Mutating a nanobody against an M67 family metallopeptidase

A loop tryptophan, with a proline, a second tryptophan and a tyrosine following it, marked the site on this target, an M67 family metallopeptidase from a Gemmatimonadales bacterium. The binder was a 113-residue nanobody. Every structure and binding outcome here was computed, and none was measured.

Target sequence: MTLRLPEELLGDIRRHGEGAYPAECCGILAGRVADAGVKEVARLGPAVNRRTDDPHRYLIAPDDLRRLERDLRLEGLEIVGYYHSHPDHPAVPSAFDTEHAWPWYSYLIVRVEQGRGLEAASWTLDDEQPLMRPESLEVLSEV

Starting nanobody: DVQLVESGGGLVQPGGSLRLSCAASESILSGFPMAWYRQGPGEQRELVAVILSSGRTIYADSVKGRFTISRDNAKNMVYLLMSNLRPEDTAVYYCNRPIGSPWGQGTQVTVSS

Here is the predicted structure of the unmutated complex.
């Protein structure tokens, strides 16, 4: 499985993480699914509300999700994943991230070390085990 | 809490078909992904099929081309149509919302030659 992410959008995610530091940032990856199940990110979505006591803090309220998906569909897009930052921690899923991952979606994690956005890594939930597997991240430069 | 109840399992011969149903106690399925999982004797629970809120479907390789997941949001139902069943499809089948619903009792599917 591969996540294709334009360099400009990765930059936007890094800036989002830097602006939220020392808190986590989060948001939605919207895009298209190409041949062989490759996820191509085209837009970043609105931030996921992380202030609930619900252990599924990456969730959008049902009405908000419905509106977002309708708007994305008008652009020929769909939600293909989520992103969040790890302030001062590696771009590796926590136990909490693993426990609350949905099947199929890409989970992009950006390390933000002392307010600077660093490496990013993409992950997917394993089909059988409660663990996250590395997903190939292809960062696309403009030609 | 949303309660999910699986039904439609049974005993079937190889090559047969079954349709599993998943009923939700509340009208909230339209906003979230739904999935079917299965657990064979002595095995770990494995993902079988996912239907996203967008309507996109994803299948495990072992069932691709034979199983179809669908949803009817007006009825708060998710279905798994299983065709060309094989002995290795024998398992307890569970539906789940990926947002942390407790696992239900499941529905037993037995494919016996």
């Amino acid at each position: 499985m591969t996540l294709r992410l334009p360099e400009e959008l990765l930059g936007d995610i890094r800036r989002h993480g830097e602006g939220a530091y020392p808190a986590e940032c989060c948001g939605i990856l919207a895009g298209r699914v190409a041949d062989a199940g490759v996820k191509e990110v085209a837009r970043l979505g609105p931030a996921v509300n992380r202030r609930t006591d619900d252990p599924h803090r990456y969730l959008i309220a049902p009405d908000d999700l419905r509106r977002l998906e309708r708007d994305l569909r008008l652009e020929g897009l769909e939600i293909v994943g989520y992103y969040h930052s790890h302030p001062d921690h590696p771009a590796v899923p926590s136990a909490f991230d693993t426990e609350h991952a949905w099947p199929w979606y890409s989970y992009l994690i950006v390390r933000v070390e002392q307010g600077r956005g660093l490496e990013a890594a993409s992950w997917t939930l394993d089909d059988e085990q409660p663990l996250m597997r590395p997903e190939s991240l292809e960062v696309l430069s403009e030609v | 809490d949303v309660q999910l109840v699986e039904s439609g399992g049974g005993l079937v011969q190889p090559g047969g078909s079954l349709r599993l149903s998943c009923a939700a106690s509340e009208s909230i399925l339209s906003g979230f992904p739904m999935a079917w999982y299965r657990q064979g004797p002595g095995e770990q629970r494995e993902l079988v099929a996912v239907i996203l809120s967008s309507g996109r479907t994803i299948y495990a390789d072992s069932v691709k081309g034979r199983f179809t997941i669908s949803r009817d949001n007006a009825k708060n139902m998710v279905y798994l149509l299983m065709s060309n069943l094989r002995p290795e499809d024998t398992a307890v089948y569970y539906c789940n919302r990926p947002i942390g619903s407790p696992w239900g009792q499941g529905t037993q599917v037995t494919v016996s030659s």

Numbering ran sequentially along each chain, without an antibody scheme. In the starting model, the nanobody's CDR loops gathered around target W102, P103, W104 and Y105, while framework L47 lay against target P103 and shared a backbone hydrogen bond with target D127. Each step mutated the running best, initially this design.

Step 1 combined F32Y in CDR1 with R56K in CDR2. F32 had packed against target P62 and W102, while R56 lay on target V33, E78 and W104 and formed a salt bridge with E78. The predicted call was reduced binding. The variant could not be placed reliably. Lysine keeps the charge but lacks arginine's flat, multiply hydrogen-bonding tip, which may have mattered, though the added tyrosine hydroxyl could also have been responsible.

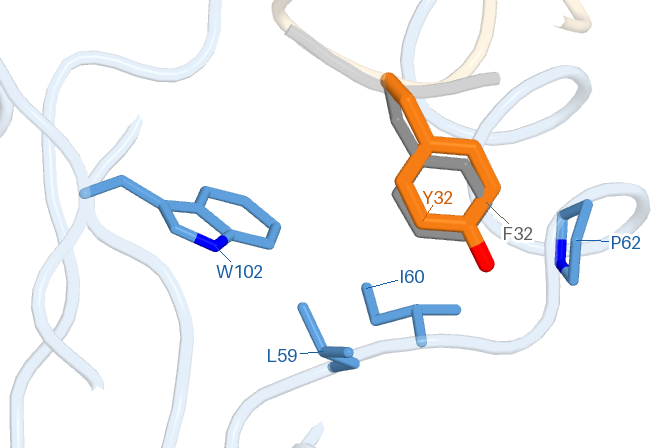
F32Y laid onto the earlier pose near target L59, I60, P62 and W102, with the old side chain gray, the new one orange and target residues blue. The close-ups each come from a single predicted structure, whose polar contacts are dashed; the text follows the consensus of the predictions, so the two can differ.

Step 2 made F32W, R56G and I99T, replacing the same two residues along with a CDR3 isoleucine that rested on target L59 and W102. In this binder, the trio was predicted to reduce binding. No dependable pose emerged. Glycine cannot form the salt bridge and threonine offers less hydrophobic surface, but the mutations' effects could not be separated.

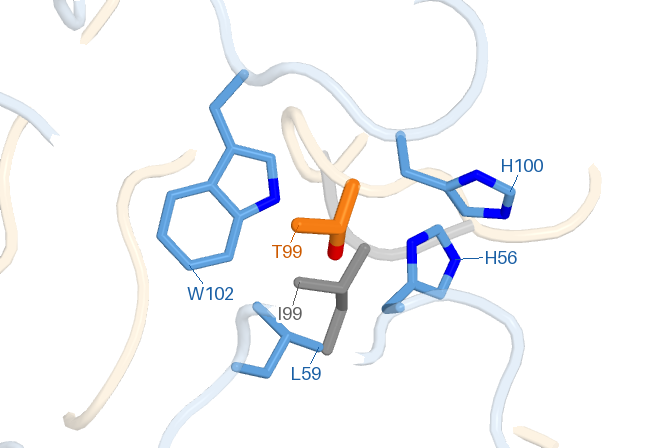
I99T laid onto the earlier pose, with target H56, L59, H100 and W102.

Step 3 made T57Y, at a CDR2 threonine with no consistent target contact. In the modelled complex, the variant bound less favorably than the running best. Its placement was uncertain, and the contacts did not explain the loss.

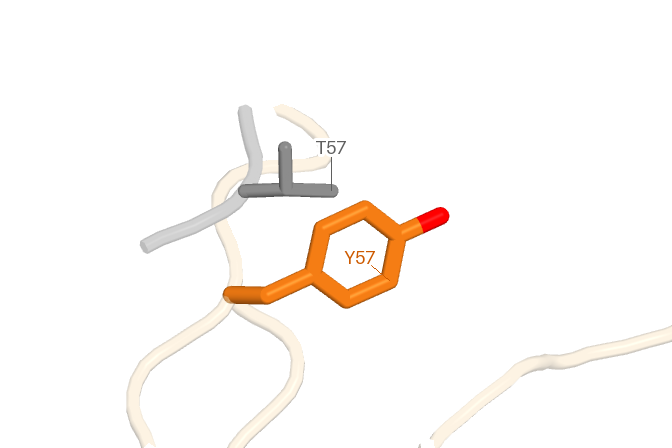
T57Y, with no target residue close enough to draw.

Step 4 made P98M in CDR3, where the proline sat against target W102 and P103. Benchmarked against the running best, the variant ranked lower for predicted binding. It had no trustworthy pose. A longer side chain may have been hard to fit beside those target rings.

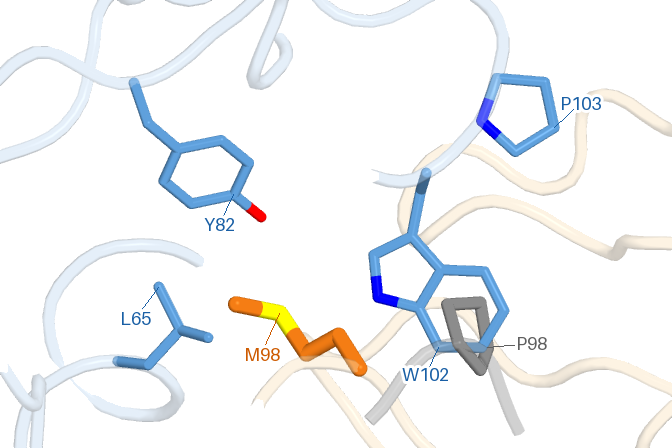
P98M with target L65, Y82, W102 and P103.

Step 5 paired R56N with I99W, replacing the arginine that bridged to target E78 and the isoleucine on target L59 and W102. The computed interaction with the target was weakened. The binding geometry was unresolved. Asparagine is short and neutral and tryptophan is bulky, so lost charge pairing and crowding were both plausible.

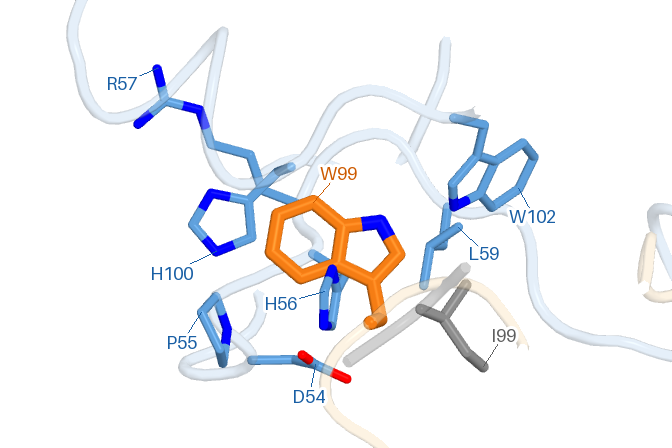
I99W laid onto the earlier pose, with target D54, P55, H56, R57, L59, H100 and W102.

Step 6 looked at L52A and I99L. L52, in CDR2, had leaned on target W104 and Y105, and I99 on target L59 and W102. The prediction came back as reduced binding, without a reliable pose. Alanine may have been too small to cover the aromatic pair, although the change in branching at binder position 99 was not tested alone.

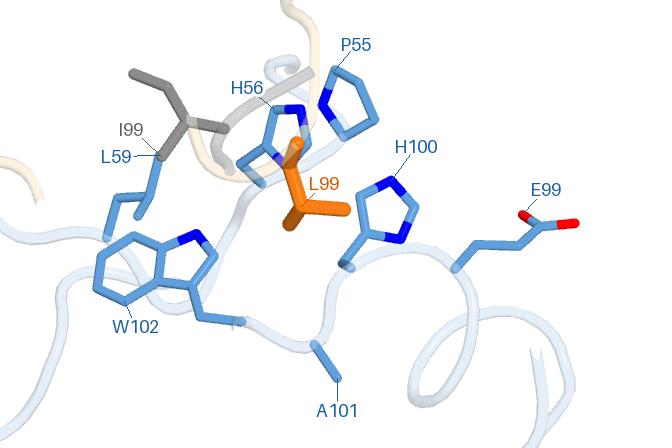
I99L laid onto the earlier pose, with target P55, H56, L59, E99, H100, A101 and W102.

Step 7 brought together F32M, R56Y and G100D. F32 had touched target P62 and W102, R56 had paired with target E78, and G100 in CDR3 had no regular partner. These mutations were expected to reduce binding. The model settled on no convincing arrangement. Removing a positive charge and adding a negative one may have suited this glutamate-bearing site poorly.

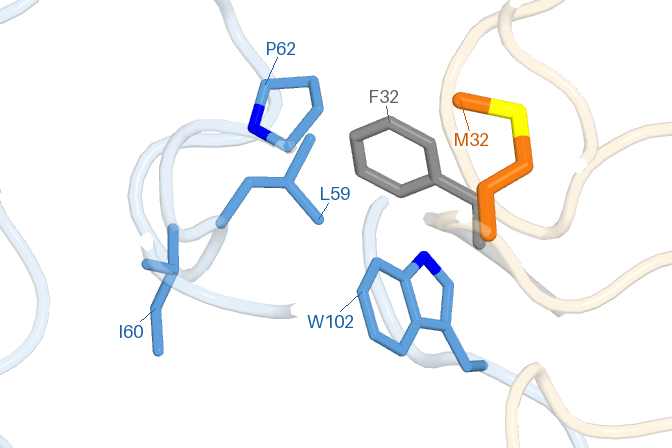
F32M laid onto the earlier pose, with target L59, I60, P62 and W102.

Step 8 made G31N, R56T and P98L. G31 in CDR1 had only grazed target L65, R56 had held the salt bridge, and P98 had met target W102 and P103. The variant was modelled as binding less favorably than the running best. Its position was unclear. Leucine might have crowded position 98 as methionine seemed to, but losing the arginine was an equally good explanation.

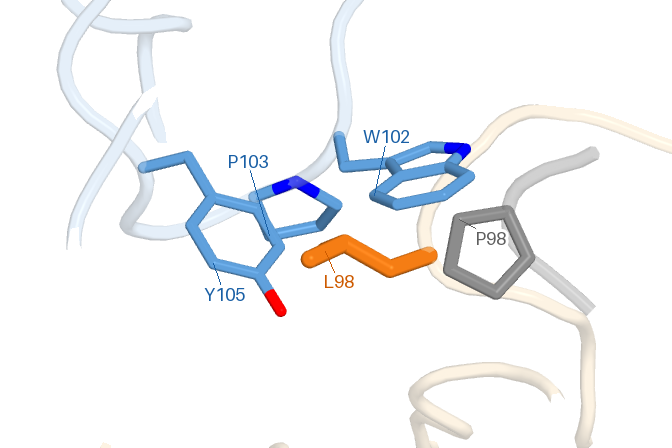
P98L laid onto the earlier pose, with target W102, P103 and Y105.

Step 9 made I58Y in CDR2, where the isoleucine lay against target W104. Set beside the running best, the variant ranked lower for predicted binding. No firm pose was found. Tyrosine can stack on tryptophan, but this spot may have suited a compact aliphatic group better.

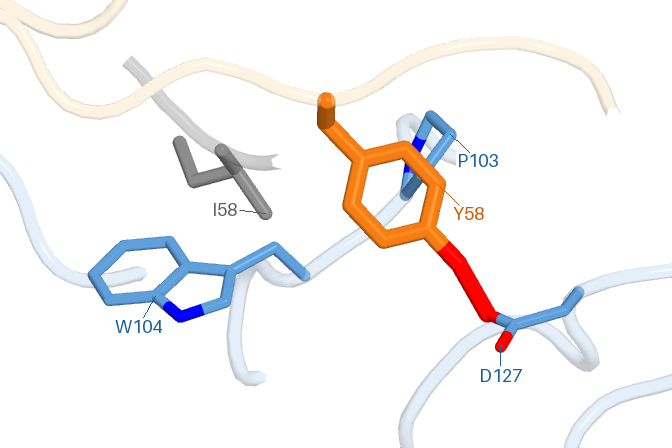
I58Y with target P103, W104 and D127.

Step 10 combined P33F in CDR1 with S53F in CDR2. P33 had nestled against target W102 and Y105, and S53 had hydrogen-bonded to E69 on a target helix. The predicted interaction was weakened, and the complex was poorly defined. Phenylalanine cannot replace the serine's hydrogen bond, and either ring may have been too large. The starting design remained the running best.

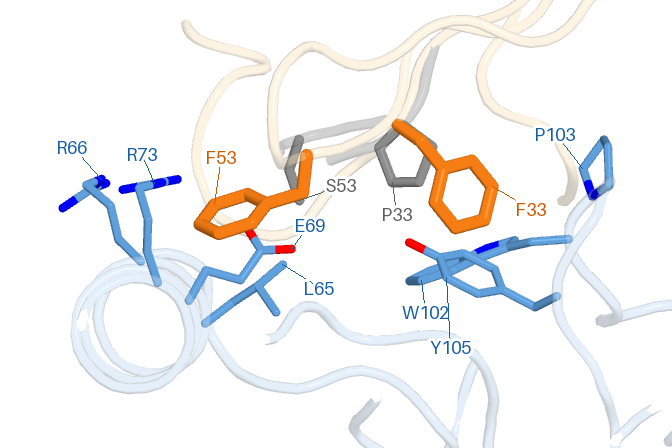
P33F and S53F laid onto the earlier pose, with target L65, R66, E69, R73, W102, P103 and Y105.

Step 11 looked at P98G and S101G in CDR3. P98 had packed against target W102 and P103, while S101 had no lasting contact. The predicted call was enhanced binding, and both mutations were carried forward. G98 only brushed target W102, G101 still had no steady partner, and the nanobody shifted. Binder V50 gained target W102, binder I58 gained target P103, and binder D61 formed a hydrogen bond involving backbone with target E128. Binder P33 left target Y105, and binder E46 moved away from the like-charged target E128. Extra room and flexibility may have let the nanobody reseat, consistent with the poorer results for larger residues at position 98, though neither glycine was tested alone.

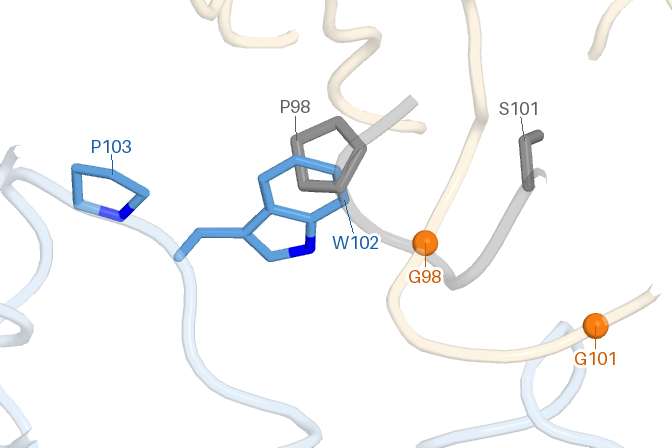
P98G and S101G with target W102 and P103.

Step 12 made R56F. In the new running best, the arginine lay on target V33 and W104 and still bridged to target E78. In this binder, the mutation was predicted to reduce binding sharply. The variant had no credible pose. As the arginine was changed alone here, the result suggested that a flat hydrophobic group could not substitute for its charge and reach.

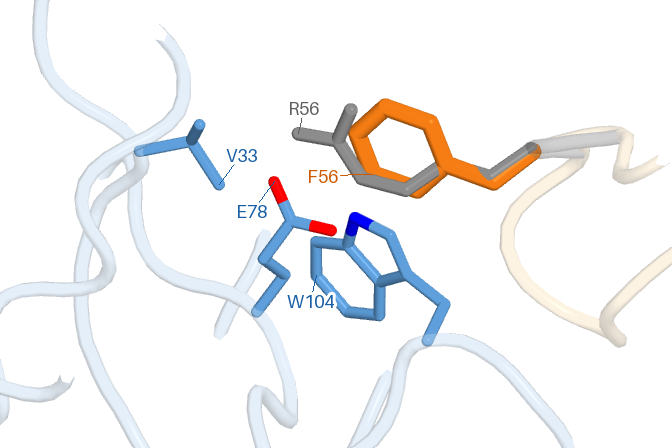
R56F laid onto the earlier pose, with target V33, E78 and W104.

Step 13 made I58N, where the isoleucine now contacted target P103, W104 and D127. In the modelled complex, the variant bound less favorably than the running best. It could not be positioned with confidence. A polar amide probably made a poor partner for the proline and tryptophan rings. Together with I58Y, this pointed to a need for modest size and hydrophobicity.

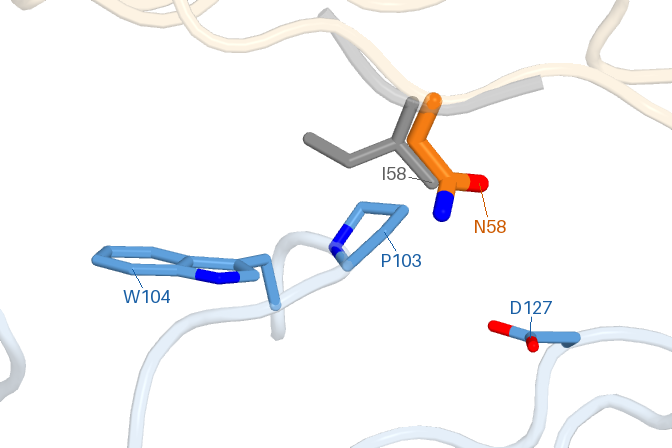
I58N with target P103, W104 and D127.

Step 14 made L52T, at the leucine resting on target W104 and Y105. Benchmarked against the running best, the variant ranked higher for predicted binding, and it was kept. Threonine held both contacts as the pose moved again. Binder F32 picked up target W102, binder P33 regained target Y105, and binder E46 returned near target E128. Binder A35 and V50 lost target W102, and binder I58 lost target P103. A shorter, branched side chain may have fitted the aromatic pair better while offering more surface than alanine, though the contacts did not clearly explain the net gain.

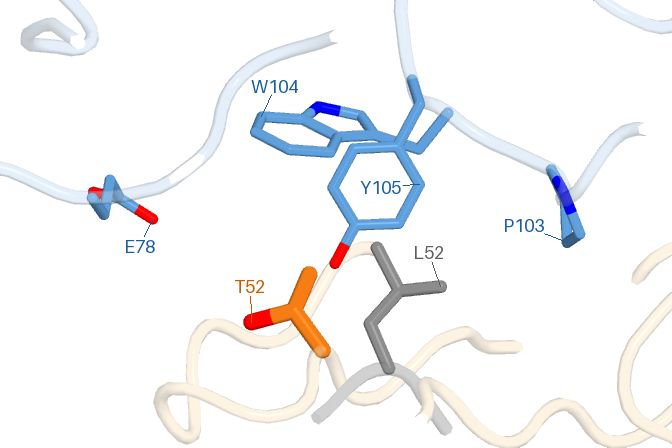
L52T with target E78, P103, W104 and Y105.

Step 15 made F32G, R56S and T57Y. F32 had packed against target P62 and W102, R56 against target V33, E78 and W104, and T57 had no stable contact. The computed interaction was greatly weakened. No reliable complex was obtained. Serine cannot supply the salt bridge, and T57Y had already fared poorly alone, so the result said little about the glycine.

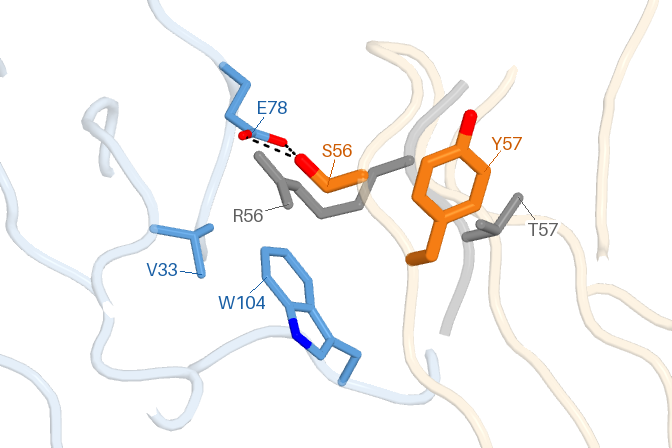
R56S and T57Y with target V33, E78 and W104.

Step 16 looked at S30T, S54K and R56I. S30 in CDR1 had lightly touched target R66. S54 in CDR2 had hydrogen bonds to target E78 and, through backbone, to target E69, and R56 also paired with that E78. The prediction was much reduced binding, with no clear pose. Both binder partners of that glutamate were replaced at once, and the nearby lysine apparently did not compensate.

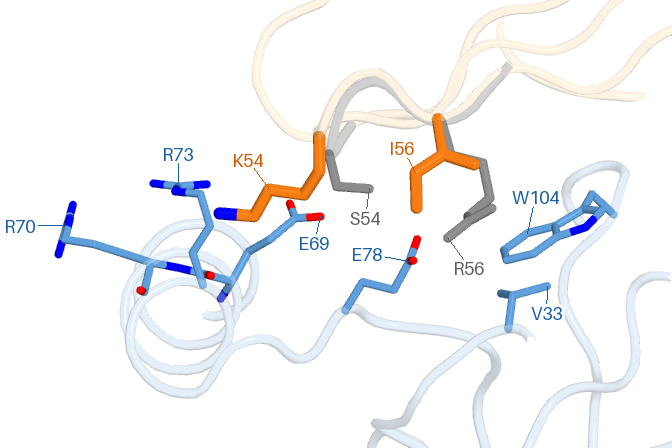
R56I and S54K laid onto the earlier pose, with target V33, E69, R70, R73, E78 and W104.

Step 17 made G31Y, F32G and I99R. G31 had skimmed target L65, R66 and E69, and F32 had packed against target P62 and W102. I99 by now lay on target L125, E128, Q129 and P130. In this binder, the trio was predicted to boost binding, and it became the running best. Y31 packed against target H56, R57 and L65 and hydrogen-bonded to the backbone of the first two, while G32 made only glancing contact with target L65 and W102. R99 lay along target L125, E128 and Q129 and hydrogen-bonded to the backbone of target D127 and E128. Binder R97 also gained target W102. The glycine may have made room for the tyrosine, and arginine plausibly suited the acidic loop, but no single mutation could be credited.

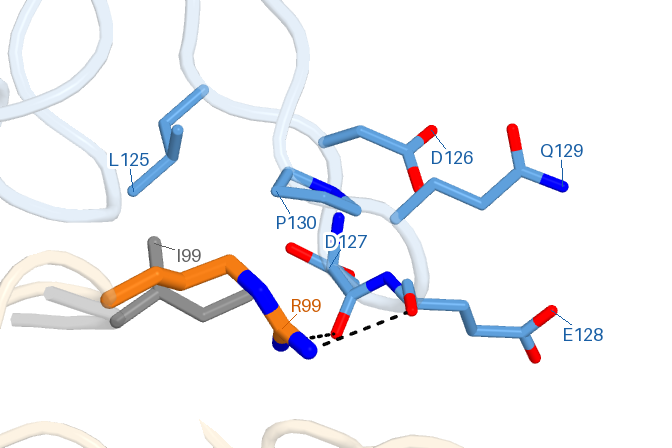
I99R with target L125, D126, D127, E128, Q129 and P130.

That variant was the best overall, carrying G31Y, F32G, L52T, P98G, I99R and S101G. Its predicted binding was far better than the start's, and its interface was modelled with confidence.

Final nanobody: DVQLVESGGGLVQPGGSLRLSCAASESILSYGPMAWYRQGPGEQRELVAVITSSGRTIYADSVKGRFTISRDNAKNMVYLLMSNLRPEDTAVYYCNRGRGGPWGQGTQVTVSS

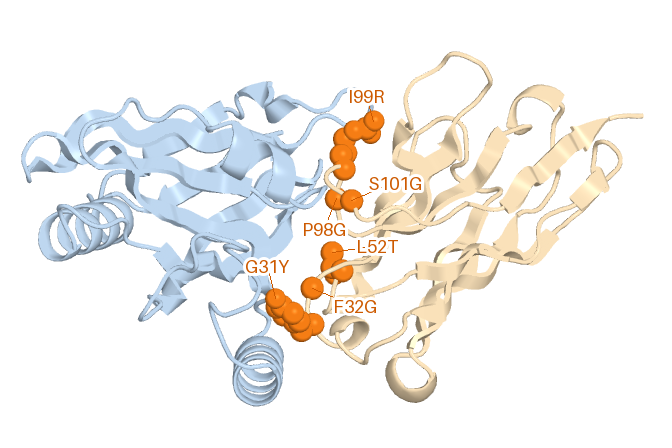
The whole final complex, with the target pale blue, the binder pale orange and side chains that differ from the start as orange spheres.

For this target, the predictions favored covering the W102 to Y105 loop mostly with compact side chains: binder P33, V50, T52 and I58, supported by framework L47 and by R97. They favored arginine at binder position 56, lying on target V33 and W104 and pairing with target E78. Every variant without it ranked lower, though only one isolated the change. Binder serines 30, 53 and 54 supplied hydrogen bonds to target R66, E69 and E78, respectively.

At the edges, the predictions favored side chains able to both pack and bond to target backbone: binder Y31, beside G32, reaching target H56 and R57, and binder R99 reaching target D127 and E128. Glycines at binder positions 98 and 101 were favored as a pair. The changes to avoid, by these predictions, were replacing binder R56, enlarging position 98, putting tyrosine at 57, using a bulky or polar residue at 58, and placing phenylalanines at 33 and 53 together.